Side-chain substitutions in a minibinder against ManR

The target is the PTS EIIA type-2 domain of the transcriptional regulator ManR from Bacillus subtilis.

Target sequence: NNTTPFLVFLQQEAEHRYKLIEQLATALFEKGYVDKDYAVHAVMREKMSATNIGSGIAIPHANAKFIKQSAIAIATLKEPLEWGNEKVSLVFMLAVKHEDQTMTKQLFSELSYLSEQPAFVQKLTKETNVMTFLSHLDY

Starting sequence of the 70-residue binder: MKSLAQQYLEILEKSKMKDKGKVQLLLIMLEFLYGNGSKPTDEEYKAVVDALKKYTDDPAALEEFKRIIS

In silico complex, binder last:
Amino acid sequence: NNTTPFLVFLQQEAEHRYKLIEQLATALFEKGYVDKDYAVHAVMREKMSATNIGSGIAIPHANAKFIKQSAIAIATLKEPLEWGNEKVSLVFMLAVKHEDQTMTKQLFSELSYLSEQPAFVQKLTKETNVMTFLSHLDY
Amino acid sequence: MKSLAQQYLEILEKSKMKDKGKVQLLLIMLEFLYGNGSKPTDEEYKAVVDALKKYTDDPAALEEFKRIIS
């Protein structure tokens, strides 16, 4: 039973990671999931310490106080972007409230698995069908 | 007072370790779960410490992480 909205943006292009972060956060804001300040704080958080976690994955986020409703924005990139000390092709913007602990644990279990599967992640980034892409995630 | 996330990030940035990505994933999960001031159960604490030991090859950083989550 997963009622948390996912926004999925396959095969995206962005000038740099901060632009992509802004784009994803704006999409969440337009849907009412985060407040207007989420975007700038997600960019600020990324500048403090890059959110790449291995296998070409990044998990940009901002403080939960800017979240109205838990939601995840997922992007794959046509061309990998510089993100800290690696290149990233799969991005999960995590707008998850503290009280959604079961969701957090399930999400981080999946992220832990993906972070050890660089070949699988590269395969996912080539997917162009949203439902097929989602079928590969354990949500 | 510094947030749990700010404390973790400061330690992570100045530490020397091979698996920074894995440690960061664990630390971000902890911020999501406990950043509002809630505390892990004893069972969860042990699991977190065991995971940190597996990925943290900087003993000083490990002790700081343990202090913060205790």

All structures and binding effects here are model predictions, and experiments might show something different.

The first variant makes two substitutions in the starting binder, our initial template: Leu9→Tyr and Met29→Ile. Leu9, in helix 1, rests against target Arg45 and Ser49, while Met29, in helix 2, touches target Phe108. The pair is predicted to weaken binding. Tyr9 trades Arg45 for target Met48, and Ile29 still reaches Phe108. Neighboring binder residues lose contact with target His61 and Leu111, suggesting a poorer fit for helix 2.

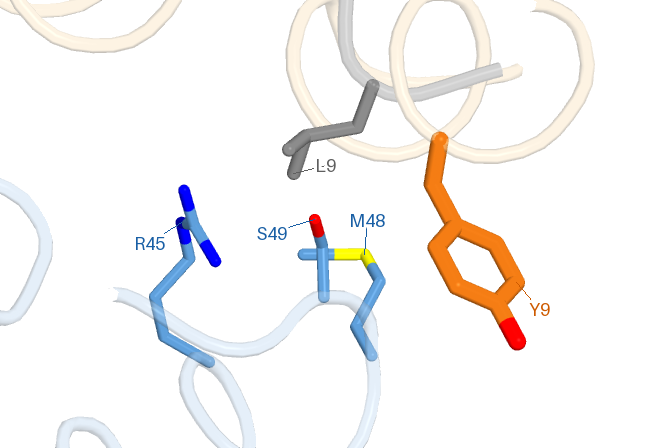
Leu9→Tyr, with the old side chain gray, the new one orange, and target Arg45, Met48 and Ser49 blue. Each close-up shows one of several predicted models, with close polar atoms joined by dashes; some don't hold up in repeat predictions, and the text doesn't count them.

Leu25→Met alters a helix 2 residue lying among target Ile53, Phe108, Leu111 and Ser112. Predicted affinity is lower. Methionine touches the same largely nonpolar patch, but binder Lys22 loses its salt bridge to target Glu116. The flexible methionine may also cost more to hold in place.

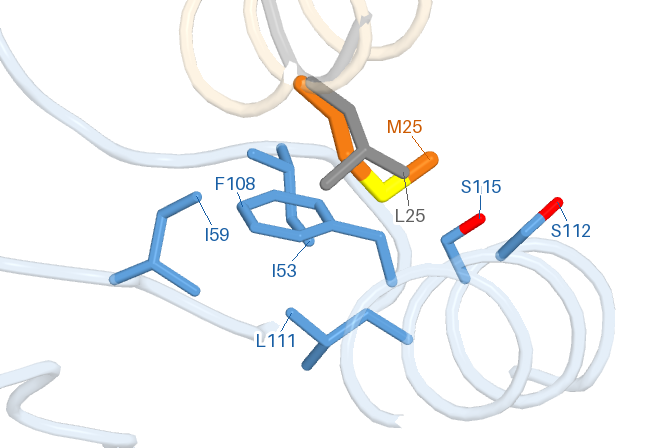
Leu25→Met among target Ile53, Phe108, Leu111 and Ser112.

Leu25→Trp, at the same patch, is paired with Ile28→Tyr one turn along, where isoleucine touches target Ile59, His61 and Phe108. This variant is expected to be a much weaker binder. No reliable bound arrangement emerges, possibly because the large rings crowd this face of the helix.

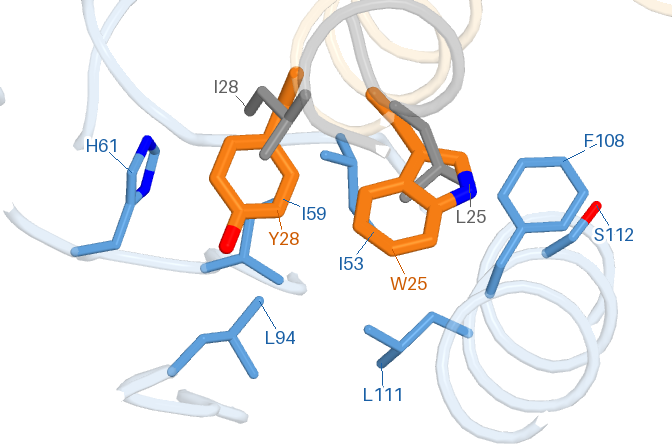
Leu25→Trp and Ile28→Tyr with target Ile53, Ile59, His61 and Phe108.

Glu13→Lys and Gln24→Arg introduce positive charges. In the template, Glu13 of helix 1 hydrogen-bonds to target Ser49, and Gln24 of helix 2 to the target backbone at Ala50 and Asn52. Predicted affinity is essentially unchanged, and the template stays. Lys13 finds no lasting partner, while Arg24 keeps the Asn52 bond. The lost bonds may matter little, or be offset by new contacts from binder Ala5.

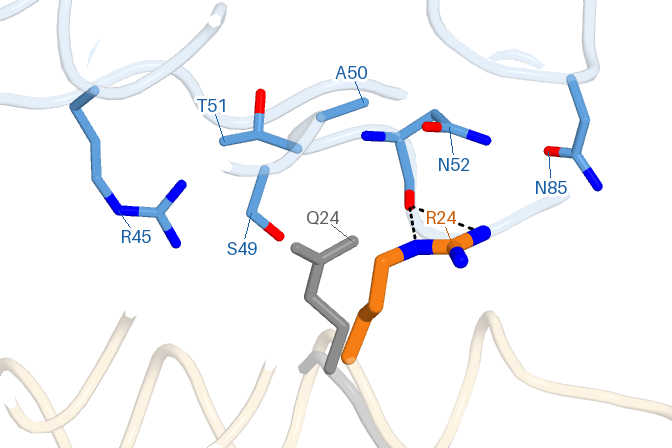
Gln24→Arg near target Ala50, Thr51 and Asn52.

Ile28→Tyr returns alongside Gly35→His, which replaces a loop residue grazing target His98. The variant comes out far behind in the prediction, with no dependable placement on the target. Both variants containing Tyr28 behave this way, hinting at too little room beside target Ile59 and His61, although neither tests tyrosine alone.

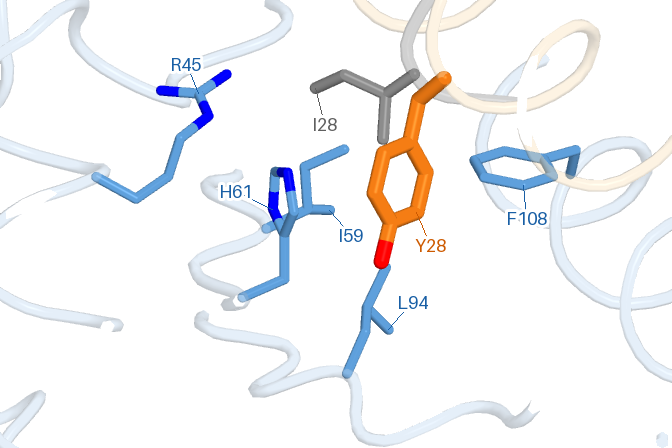
Ile28→Tyr beside target Ile59, His61, Leu94 and Phe108.

Leu25→Phe and Met29→Tyr replace two helix 2 side chains that both touch target Phe108. They are predicted to strengthen binding greatly, and this variant becomes the template. Phe25 retains leucine's partners and adds target Ser115, while Tyr29 reaches target Thr104 and Lys105 as well as Phe108. The binder shifts, bringing its Leu4 against target Gln101 and its Gln7 into a hydrogen bond with Lys105. Broader coverage around Phe108 plausibly helps, but the credit belongs to the pair.

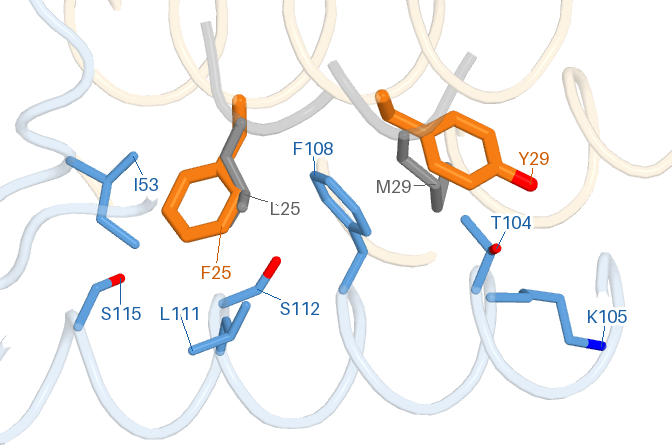
Leu25→Phe and Met29→Tyr with target Ile53, Thr104, Lys105, Phe108 and Ser115.

Next come Phe25→Ile and Ile28→Gln. Phe25 covers the patch around target Ile53, and Ile28 now touches target Thr51, Ile59, His61 and Phe108. Predicted affinity is higher, so both substitutions enter the template. Ile25 gives up Ser115 and Gln28 gives up Phe108, but binder Tyr8 exchanges its hydrogen bond to target Ser112 for one to the Phe108 backbone. Binder Lys16 and Met17 also settle against target Glu116 and Ser115, respectively. The benefit may lie in how the whole binder sits.

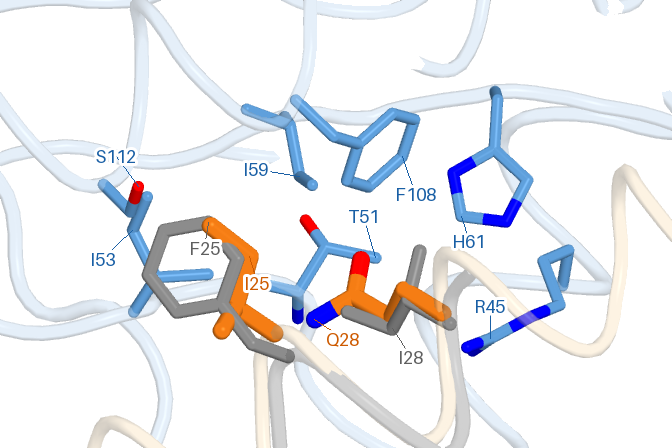
Phe25→Ile and Ile28→Gln with target Thr51, Ile53, Ile59, His61 and Phe108.

Ile25→Leu restores the original residue where isoleucine touches target Ile53, Phe108, Leu111 and Ser112. The variant is expected to be a far weaker binder. Leu25 reaches only target Ile59 and Phe108, and binder Tyr8 loses its bond to the target backbone. Because these side chains are isomers, shape is the likely cause: in this template, branching near the backbone seems to fit the patch better.

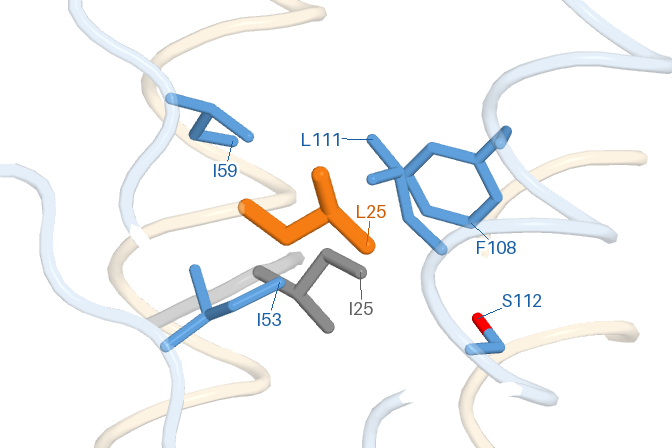
Ile25→Leu among target Ile53, Ile59, Phe108, Leu111 and Ser112.

Leu4→Asn changes a residue early in helix 1 that lies against target Gln101 and Lys105. It comes out ahead in the prediction and joins the template. Asn4 leaves Gln101 but keeps touching Lys105 and now hydrogen-bonds to it. A small amide probably suits this polar part of the target better than a hydrocarbon does.

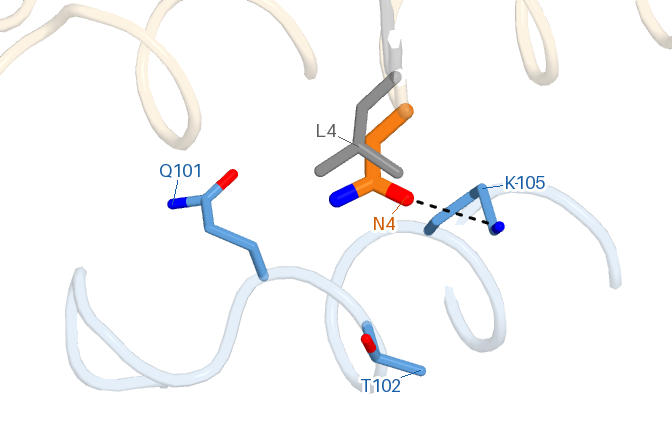
Leu4→Asn near target Gln101, Thr102 and Lys105.

Tyr8→Phe removes the hydroxyl from a helix 1 residue that contacts target Phe108 and Ser109 and hydrogen-bonds to the Phe108 backbone. Predicted affinity is far lower, and the bound arrangement becomes too uncertain to describe. Since nothing else is altered, the hydroxyl probably helps fix the binder's position.

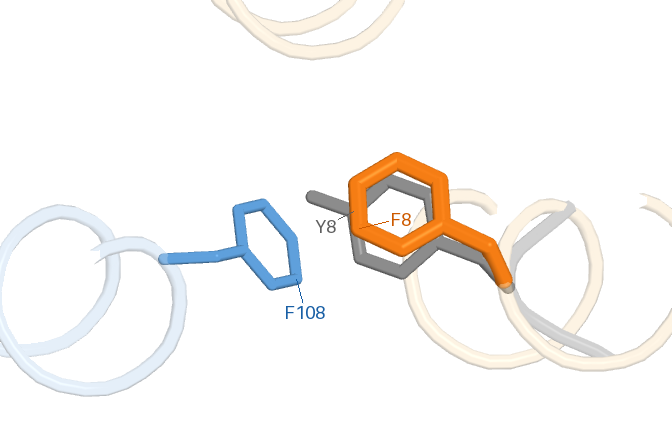
Tyr8→Phe beside target Phe108, with the old binder superimposed on the new pose.

Asn4→Asp and Gly21→Ile alter the amide bonded to target Lys105 and a helix 2 glycine that just brushes target Ile53. Together they are predicted to weaken binding sharply. Asp4 gains a salt bridge to Lys105 and a hydrogen bond to target Thr102, while Ile21 still hardly reaches Ile53. However, binder Tyr8 loses its bond to the target backbone, and binder Lys16 and Met17 lose packing contacts. These losses may outweigh the local gains, though either substitution could cause them.

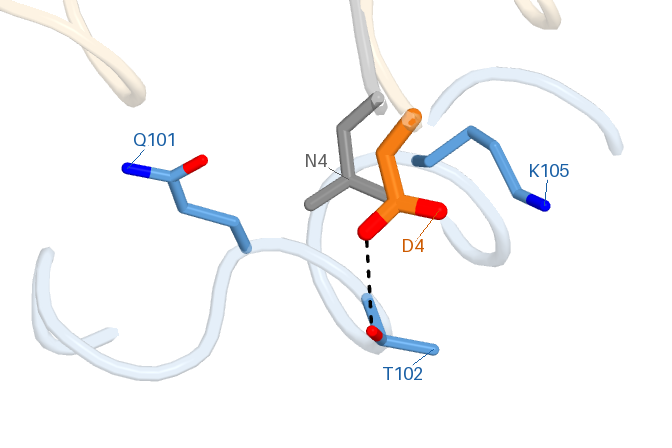
Asn4→Asp near target Gln101, Thr102 and Lys105.

Lys16→Tyr replaces a loop residue that leans on target Glu116 and hydrogen-bonds to it through the binder's backbone. The variant comes out about level in the prediction, so the template keeps lysine. Tyr16 preserves both interactions, suggesting that they depend little on the side chain. Binder Tyr8 loses its bond to the target backbone here too, so that loss does not always bring a penalty.

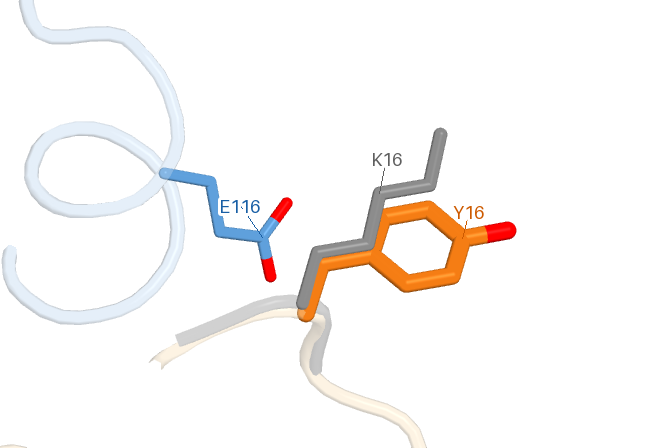
Lys16→Tyr beside target Glu116.

Gln24→Trp and Glu31→Asp both fall in helix 2. Gln24 now only skims target Ala50, Asn52 and Ile53, whereas Glu31 forms a salt bridge with target Arg45 and a hydrogen bond with target His61. Predicted affinity is much lower, and the binder cannot be placed with confidence. Aspartate may be too short to reach its partners, tryptophan may be too bulky, or both.

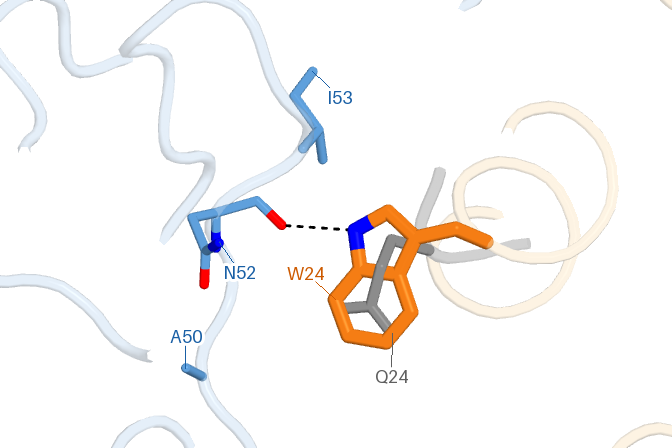
Gln24→Trp near target Ala50, Asn52 and Ile53.

Gln7→Glu and Leu33→Phe replace a helix 1 residue hydrogen-bonded to target Lys105 and a helix 2 residue in marginal contact with target His98 and Gln101. This variant is expected to be a much weaker binder. Glu7 forms a salt bridge with Lys105 and Phe33 meets Gln101, but binder Phe32 loses its backbone bond to Gln101 and its contact with target Thr104. The bond from binder Tyr8 to the target backbone also disappears. The new contacts seem to come at the expense of established ones.

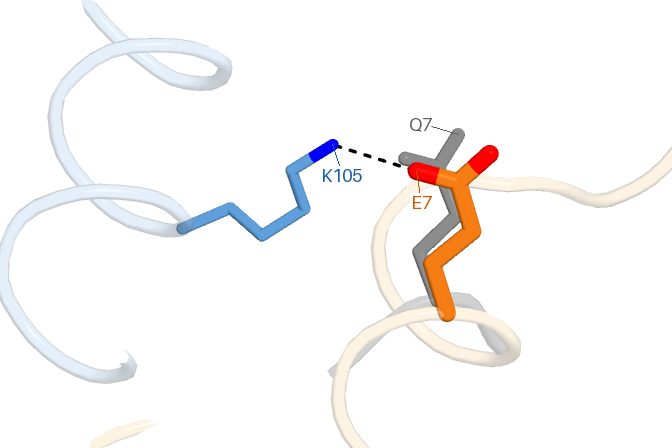
Gln7→Glu beside target Lys105.

Gln24→His and Gln28→Leu change the lightly engaged glutamine near target Asn52 and the one resting on target Thr51, Ile59 and His61. The pair comes out behind in the prediction. His24 hydrogen-bonds to the target backbone at Ala50 and Asn52, while Leu28 keeps Ile59 but trades Thr51 and His61 for target Phe108. Binder Asn4 and Tyr8 lose their respective bonds to target Lys105 and Phe108, which may explain the decline.

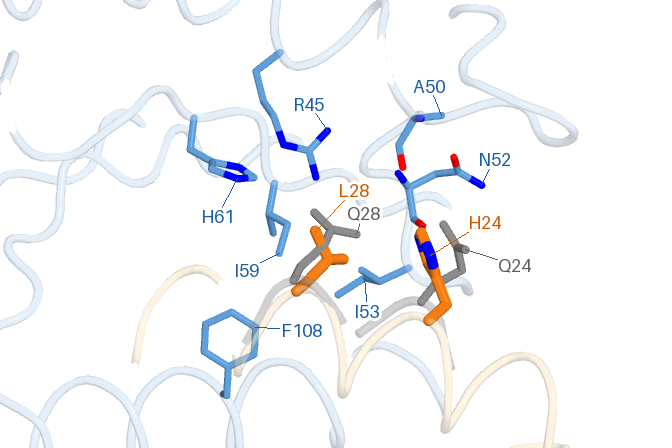
Gln24→His and Gln28→Leu with target Ala50, Asn52, Ile59, His61 and Phe108.

The best design overall therefore carries Leu4→Asn, Leu25→Ile, Ile28→Gln and Met29→Tyr. It is expected to be a far stronger binder than the starting design, and its interface is predicted with confidence.

Final sequence: MKSNAQQYLEILEKSKMKDKGKVQILLQYLEFLYGNGSKPTDEEYKAVVDALKKYTDDPAALEEFKRIIS

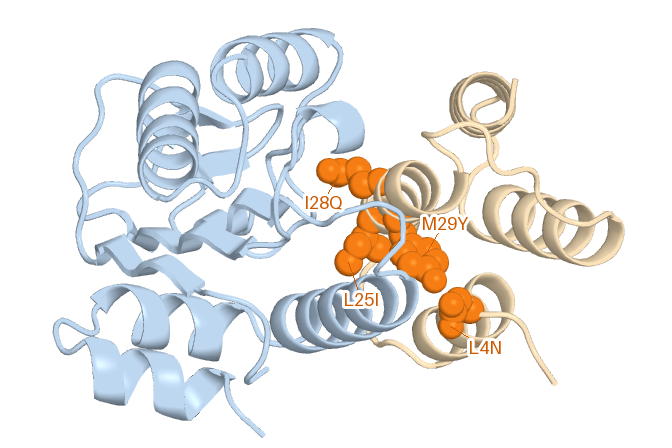
The final complex, with the target pale blue, the binder pale orange, and side chains that differ from the start as orange spheres.

The predictions favor a binder that surrounds target Phe108 with well-fitted nonpolar and aromatic side chains. On binder helix 2, these are a branched Ile25 facing target Ile53 and Leu111, Tyr29 against target Thr104, and Phe32, never varied, spanning target His61, Leu94 and Val96. Polar Gln28 and acidic Glu31 meet target His61, with Glu31 also reaching target Arg45, although the evidence for positions 28, 29 and 31 comes only from paired substitutions. On binder helix 1, the predictions favor Tyr8 with its hydroxyl intact, and the best design offers target Lys105 neutral amides at positions 4 and 7. Loop position 16 accepts lysine or tyrosine.

The predictions disfavor leucine or methionine at binder position 25, phenylalanine at 8, and the tested combinations containing tyrosine at 28 or tryptophan at 24 or 25. They also caution against gaining a salt bridge to target Lys105 at the cost of contacts elsewhere in the interface.